Tuning an antibody Fv against an iron-sulfur cluster assembly accessory protein

The antibody covers a patch of β-strands on an iron-sulfur cluster assembly accessory protein from Nitrospirota. Threonines and aromatic residues lie along these strands, and around them are a glycine-rich turn, a charged loop and parts of the neighbouring helices.

Target sequence: MDATTTYPVVLTGNAIKEVKRIMSDNKIAGGGLRIGVTGGGCAGFTYTLNFDNEVRSDDQTYEVEGIKVIIDMKSALYLHGTTVDYTSGLTGGGFRFINPQAKGSCGCGSSFTA

Starting Fv: VH: QVQLVQSGAEVKKPGSSVKVSCKASGYIFPFYVMHWVRQAPGQGLEWIGYIYPGMGKAEYNQKFKDKATITADESTNTAYMELSSLRSEDTAVYYCAREDYVLAYWGQGTLVTVSS VL: DIQMTQSPSTLSASVGDRVTITCSASSSVRFLHWYQQKPGKAPKLLIYTASNLASGVPARFSGSGSGTEFTLTISSLQPDDFATYYCHQDDLLSFTFGQGTKVEVK

All structures and outcomes here are computed, and none reflects a measured affinity. HC and LC mark the antibody's heavy and light chains, each numbered sequentially. Every round is compared with the parent, meaning the best design so far.

Round 1. HC Y50R is predicted to bind more weakly and is discarded. In CDR-H2, Tyr50 rests against target Thr38 and Gly39, hydrogen bonding to the Gly39 backbone and to Thr46. The mutant yields no reliable complex, but a flexible, charged arginine is probably a poor substitute for a flat ring on this uncharged stretch.

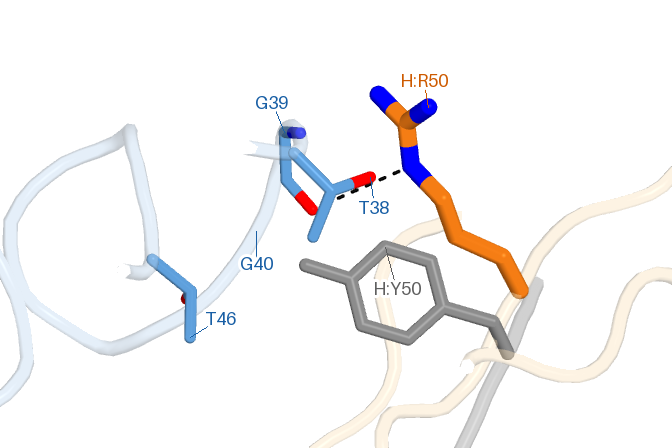
HC Y50R, with the old side chain in gray, the new one in orange, and target Thr38, Gly39, Gly40 and Thr46 in blue. In every panel, a dashed line is a polar contact in that particular model; the text counts only contacts that most of the models share.

Round 2. HC Y101P is expected to hurt, so the parent stays. This CDR-H3 tyrosine lies against target Arg56, Asp72 and Lys74 and hydrogen bonds to Asp58. The variant cannot be placed with confidence. Proline lacks both the aromatic ring and the hydroxyl, and may also distort the loop.

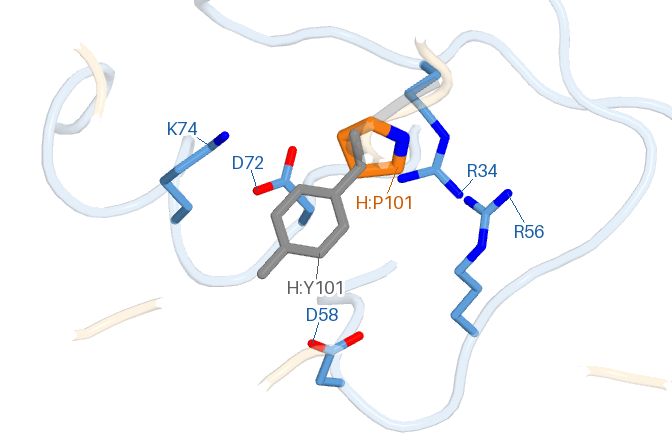
HC Y101P beside target Arg34, Arg56, Asp58, Asp72 and Lys74.

Round 3. HC Y52V/LC R30H is predicted to bind more weakly and is dropped. HC Tyr52 contacts target Thr48 and Phe112 and hydrogen bonds to the Leu49 backbone, whereas LC Arg30 only grazes target Leu77 and Tyr78. Losing the tyrosine seems the likelier cause, though the mutations come together and leave no trustworthy structure.

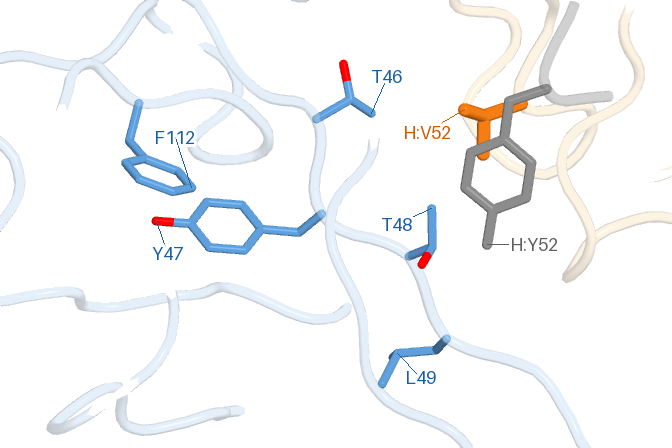
HC Y52V with target Thr48, Leu49 and Phe112.

Round 4. HC I28F/LC F31H is expected to hurt and is not kept. In the parent, HC Ile28 meets target Asn26 and Ile28, while LC Phe31 covers target Met73, Lys74 and Leu77. The first site may be crowded, or the second may miss its nonpolar contact. Without a dependable model, either remains possible.

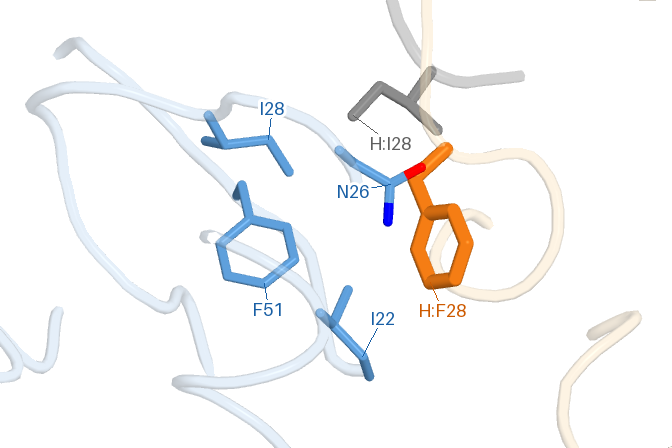
HC I28F near target Ile22, Asn26, Ile28 and Phe51.

Round 5. With HC F31L, the Fv is predicted to bind more weakly, and phenylalanine stays. This CDR-H1 ring sits among target Ile22, Asn50, Phe51 and Phe112. Although the mutant's position on the target is uncertain, leucine is also hydrophobic, which suggests that the ring's size and shape matter.

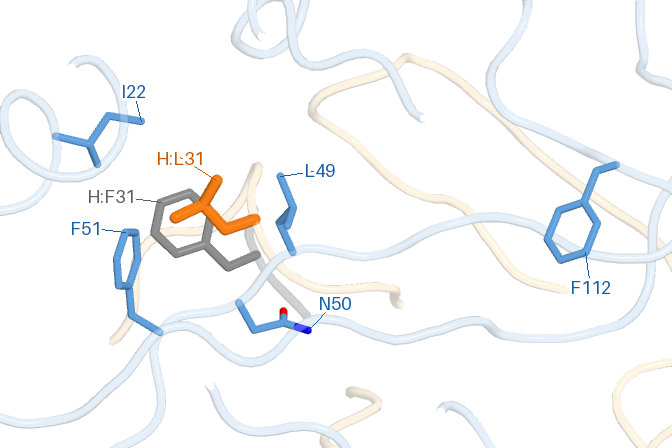
HC F31L among target Ile22, Asn50, Phe51 and Phe112.

Round 6. HC V33L is expected to hurt and is set aside. Val33, in CDR-H1, makes only glancing contact with target Thr38 and Thr48. That explains little, and no convincing complex emerges, but there may be too little room for a longer side chain.

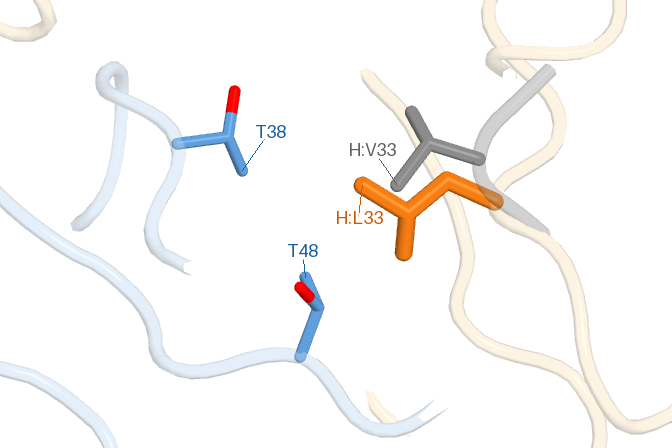
HC V33L facing target Thr38 and Thr48.

Round 7. LC F31W is predicted to bind more weakly, leaving the parent in place. The CDR-L1 phenylalanine leans on the target helix at Met73, Lys74 and Leu77. Tryptophan may be too bulky there, though its placement is too uncertain to show a clash.

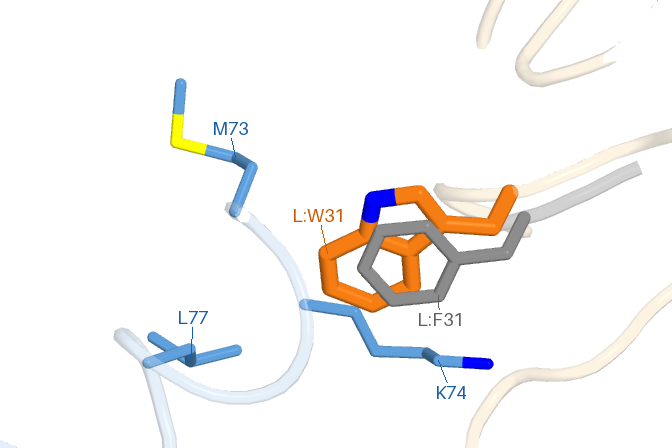
LC F31W against target Met73, Lys74 and Leu77.

Round 8. HC G54T/Y101D is expected to hurt and is discarded. HC Gly54 merely brushes target Phe112, while HC Tyr101 has the packing and hydrogen bond described in round 2. No reliable structure results. Replacing that ring with a negative charge near target Asp58 and Asp72 is a plausible cause, but the threonine may contribute.

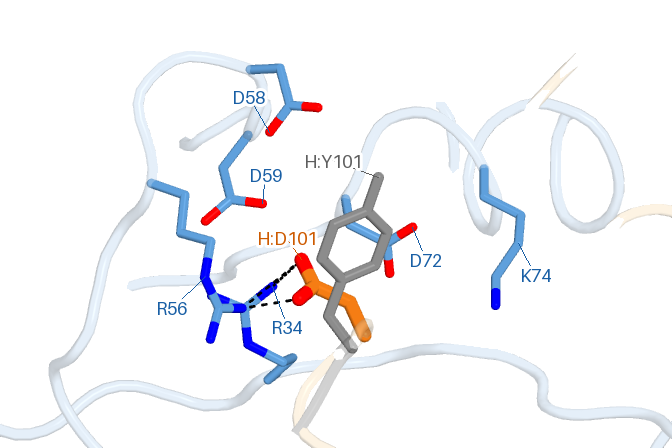
HC Y101D with target Arg56, Asp58, Asp72 and Lys74.

Round 9. HC A104D/LC A54E is predicted to bind more tightly and becomes the parent. Neither alanine has a lasting contact with the target. Now LC Glu54, in CDR-L2, forms a salt bridge with target Arg56, and HC Asp104, in CDR-H3, just reaches the same arginine. Charge complementarity probably explains the gain, although the share of each mutation is unknown.

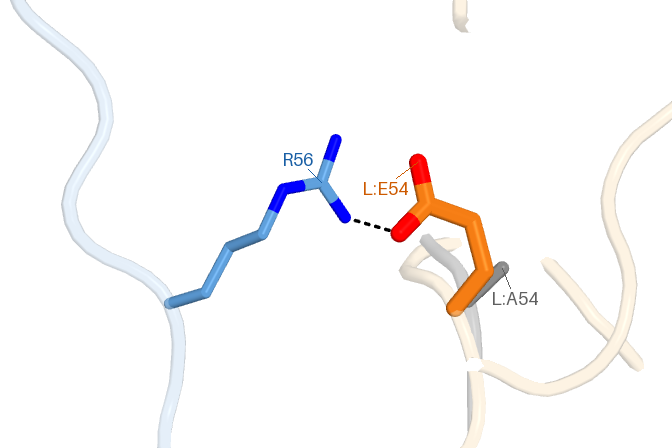
LC A54E next to target Arg56.

Round 10. HC G54A is expected to help and is carried forward. The glycine skims target Ser111, Phe112 and Thr113, whereas alanine makes no persistent contact. Nearby, HC Met55 picks up target Phe97 and HC Lys57 hydrogen bonds to target Ser111. HC Phe31 and Tyr52 both lose target Phe112, and the former also loses target Ala114. Alanine may steady CDR-H2, but these exchanges offer no clear explanation.

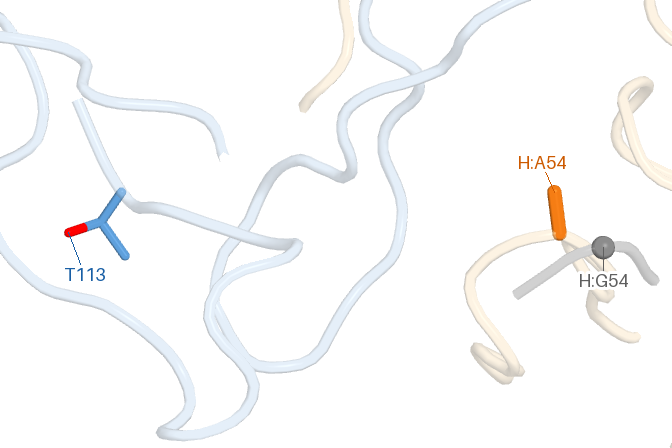
HC G54A near target Thr113.

Round 11. HC Y52L/LC N52G is predicted to bind much more weakly and is dropped. Leucine cannot make HC Tyr52's hydrogen bond to the target Leu49 backbone and may fit Thr48 less well, while glycine cannot make LC Asn52's bond to target Ser57. The complex cannot be modelled confidently, but weakening polar contacts on both chains could account for so large a loss.

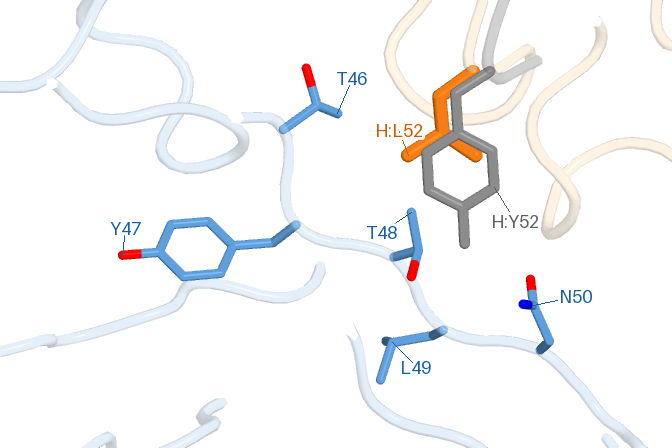
HC Y52L along target Thr46 through Asn50.

Round 12. HC M55A is expected to help and joins the parent. Shortening this CDR-H2 side chain removes its contact with target Phe97, and HC Lys57 loses its bond to target Ser111, while HC Asp100 gains a hydrogen bond to target Asn53. The alanine has no regular partner, so the benefit is presumably indirect, perhaps from the Fv settling better on the strands.

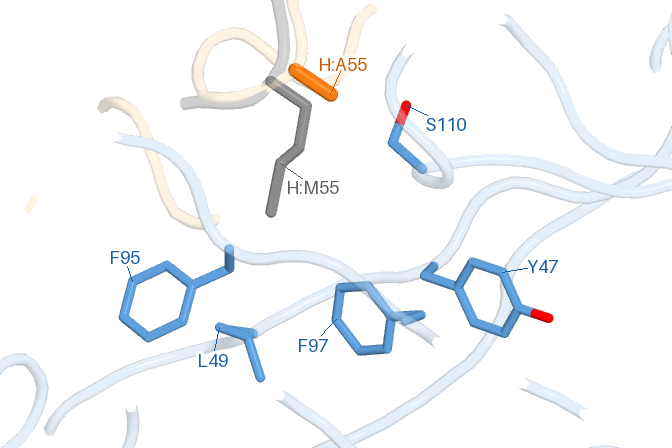
HC M55A with target Tyr47, Leu49, Phe95, Phe97 and Ser110.

Round 13. HC D100T/LC F31E is predicted to bind more tightly, and both mutations are kept. HC Asp100 has a salt bridge to target Arg34 and hydrogen bonds to Asn50, Asn53 and Arg56; threonine retains only light contact there. LC Glu31 gives up the ring's packing against target Met73 and Leu77, but stays against Lys74 and hydrogen bonds to its backbone, despite the like charges of target Asp58 and Asp72 nearby. Meanwhile, the HC Phe31 backbone bonds to target Asn50, and HC Tyr101 shifts its packing from target Lys74 to Arg34 and Arg56. The new backbone bonds may outweigh the losses, but neither mutation can be credited alone.

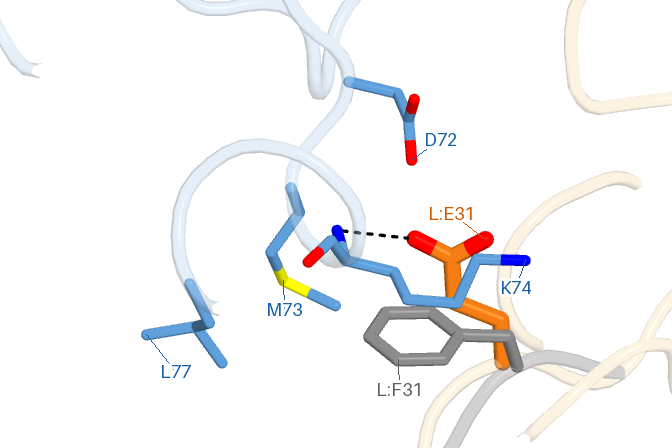
LC F31E beside target Asp72, Met73, Lys74 and Leu77.

Round 14. HC I28L/LC D90N is expected to help, giving a new parent. HC Leu28 meets target Asn26, Ile28 and Phe51, just as the isoleucine does. In CDR-L3, LC Asn90 keeps the backbone hydrogen bond to target Lys74 but forfeits the salt bridge. LC Arg30 also loses touch with that lysine, and HC Tyr32 gains contact with target Asn53. The contacts do not readily explain the improvement.

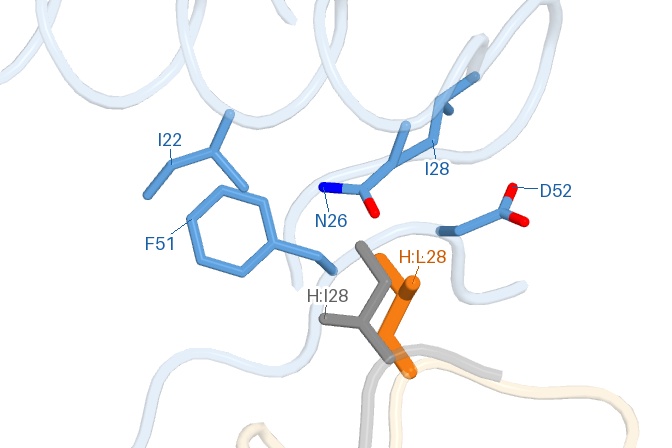
HC I28L near target Asn26, Ile28 and Phe51.

Round 15. LC D91N/L92R is predicted to bind more weakly and is not retained. LC Leu92 rests on target Tyr78, whereas arginine lies against target Gly44 and Phe45 and bonds to the backbones of Gly40 and Ala114. The faint contacts of LC residue 91 likewise move from the helix toward the glycine-rich turn. Elsewhere, HC Tyr32 loses its packing with target Phe51 and Asn53, and LC Glu31 its bond to the target Met73 backbone. The new contacts seem to come at the expense of the wider fit.

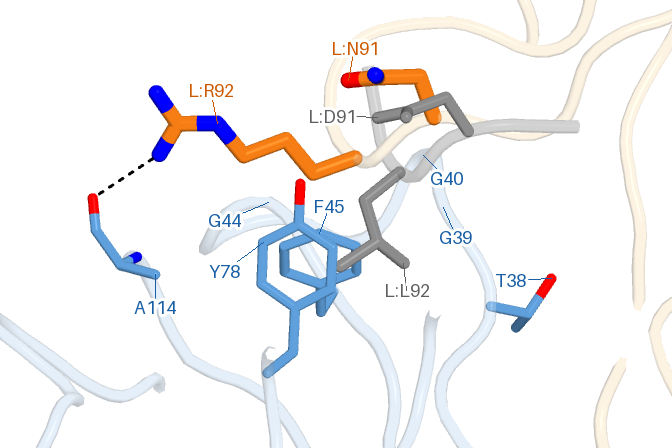
LC D91N/L92R with target Gly40, Gly44, Phe45, Tyr78 and Ala114.

Round 16. LC Y48E/N52D is expected to hurt badly, so the parent stands. Framework residue LC Tyr48 lies across target Arg56 and Asp58 and hydrogen bonds to the side chain and backbone of Ser57. Glutamate gains a salt bridge to target Arg56 but loses the contacts with its neighbours. LC Asp52 keeps the asparagine's bond to target Ser57, yet brings negative charge close to Asp58. HC Tyr32 and Thr100 also shed contacts. The missing ring and the repulsion probably outweigh the new ion pair.

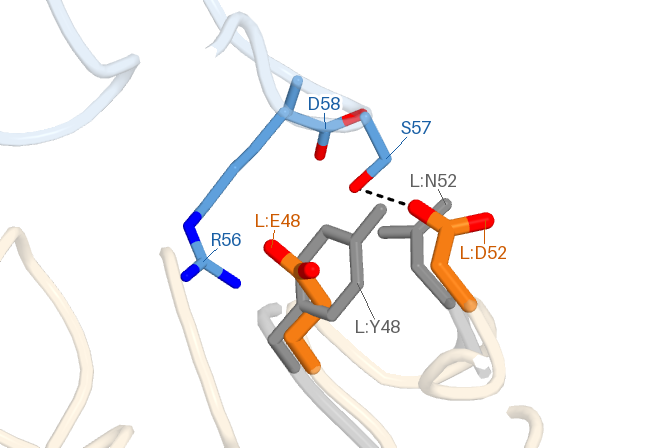
LC Y48E/N52D at target Arg56, Ser57 and Asp58.

Round 17. HC F31D is predicted to bind far more weakly and is discarded. The parent's phenylalanine nestles against target Ile22 and Phe51, with its backbone bonded to Asn50. The mutant has no credible binding geometry. As in round 5 the ring is lost, and putting a charge in this nonpolar patch probably adds to the cost.

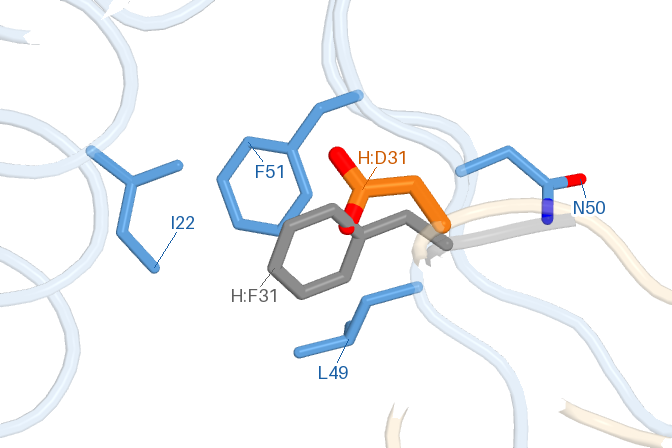
HC F31D, laid onto the parent's pose, with target Ile22, Leu49, Asn50 and Phe51.

Round 18. HC T100S/LC F95L is predicted to bind about as tightly as the parent, which is retained. Serine trades HC Thr100's packing against target Arg34 for light contacts with Arg34, Asn50, Asn53 and Arg56. LC Leu95 covers target Gly39 as the phenylalanine does, and HC Glu99 gains packing with target Thr38. These conservative changes appear either harmless or mutually offsetting.

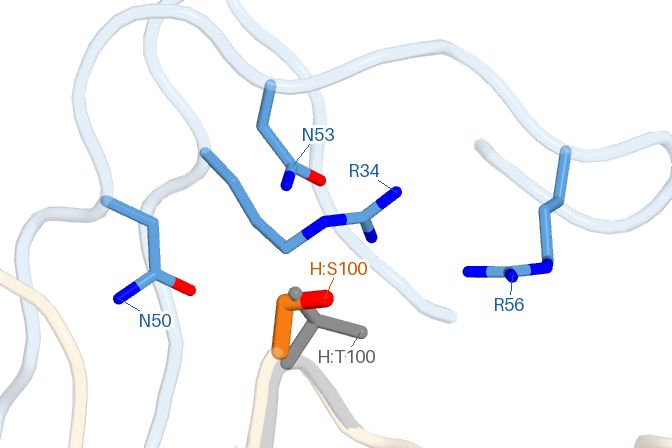
HC T100S among target Arg34, Asn50, Asn53 and Arg56.

The best design is the one from round 14, carrying HC I28L/G54A/M55A/D100T/A104D and LC F31E/A54E/D90N. Its interface is modelled with confidence, and it is predicted to bind far more tightly than the starting Fv.

Final Fv: VH: QVQLVQSGAEVKKPGSSVKVSCKASGYLFPFYVMHWVRQAPGQGLEWIGYIYPAAGKAEYNQKFKDKATITADESTNTAYMELSSLRSEDTAVYYCARETYVLDYWGQGTLVTVSS VL: DIQMTQSPSTLSASVGDRVTITCSASSSVRELHWYQQKPGKAPKLLIYTASNLESGVPARFSGSGSGTEFTLTISSLQPDDFATYYCHQNDLLSFTFGQGTKVEVK

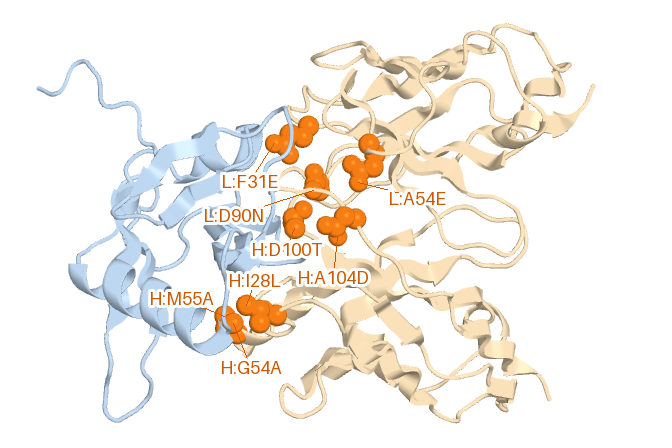
The final complex, with the target in pale blue, the Fv in pale orange and the side chains that differ from the start as orange spheres.

Against this target, the predictions favor an interface built on aromatic side chains. HC Phe31 fills the nonpolar patch at target Ile22 and Phe51. HC Tyr32, Tyr50 and Tyr52 combine ring packing with hydrogen bonds to the strand backbones, although HC Tyr32 is never itself mutated. HC Tyr101 and LC Tyr48 similarly engage the target loop from Arg56 to Asp58, supported by the neutral, polar LC Thr49 and Asn52.

Around that core, the predictions favor alanine at HC 54 and 55. They also favor several combinations tested only as pairs: acids at HC 104 and LC 54 near target Arg56, a small polar residue at HC 100 with glutamate at LC 31, and leucine at HC 28 with asparagine at LC 90.

The changes expected to hurt are removing the core rings, above all putting a charge at HC 31, and adding bulk at HC 33 or LC 31. Paired mutations also argue against an acid at LC 52, next to target Asp58, and against arginine at LC 92. A salt bridge gained or lost is by itself a poor guide to predicted binding here, so each one is best judged together with what happens across the rest of the interface.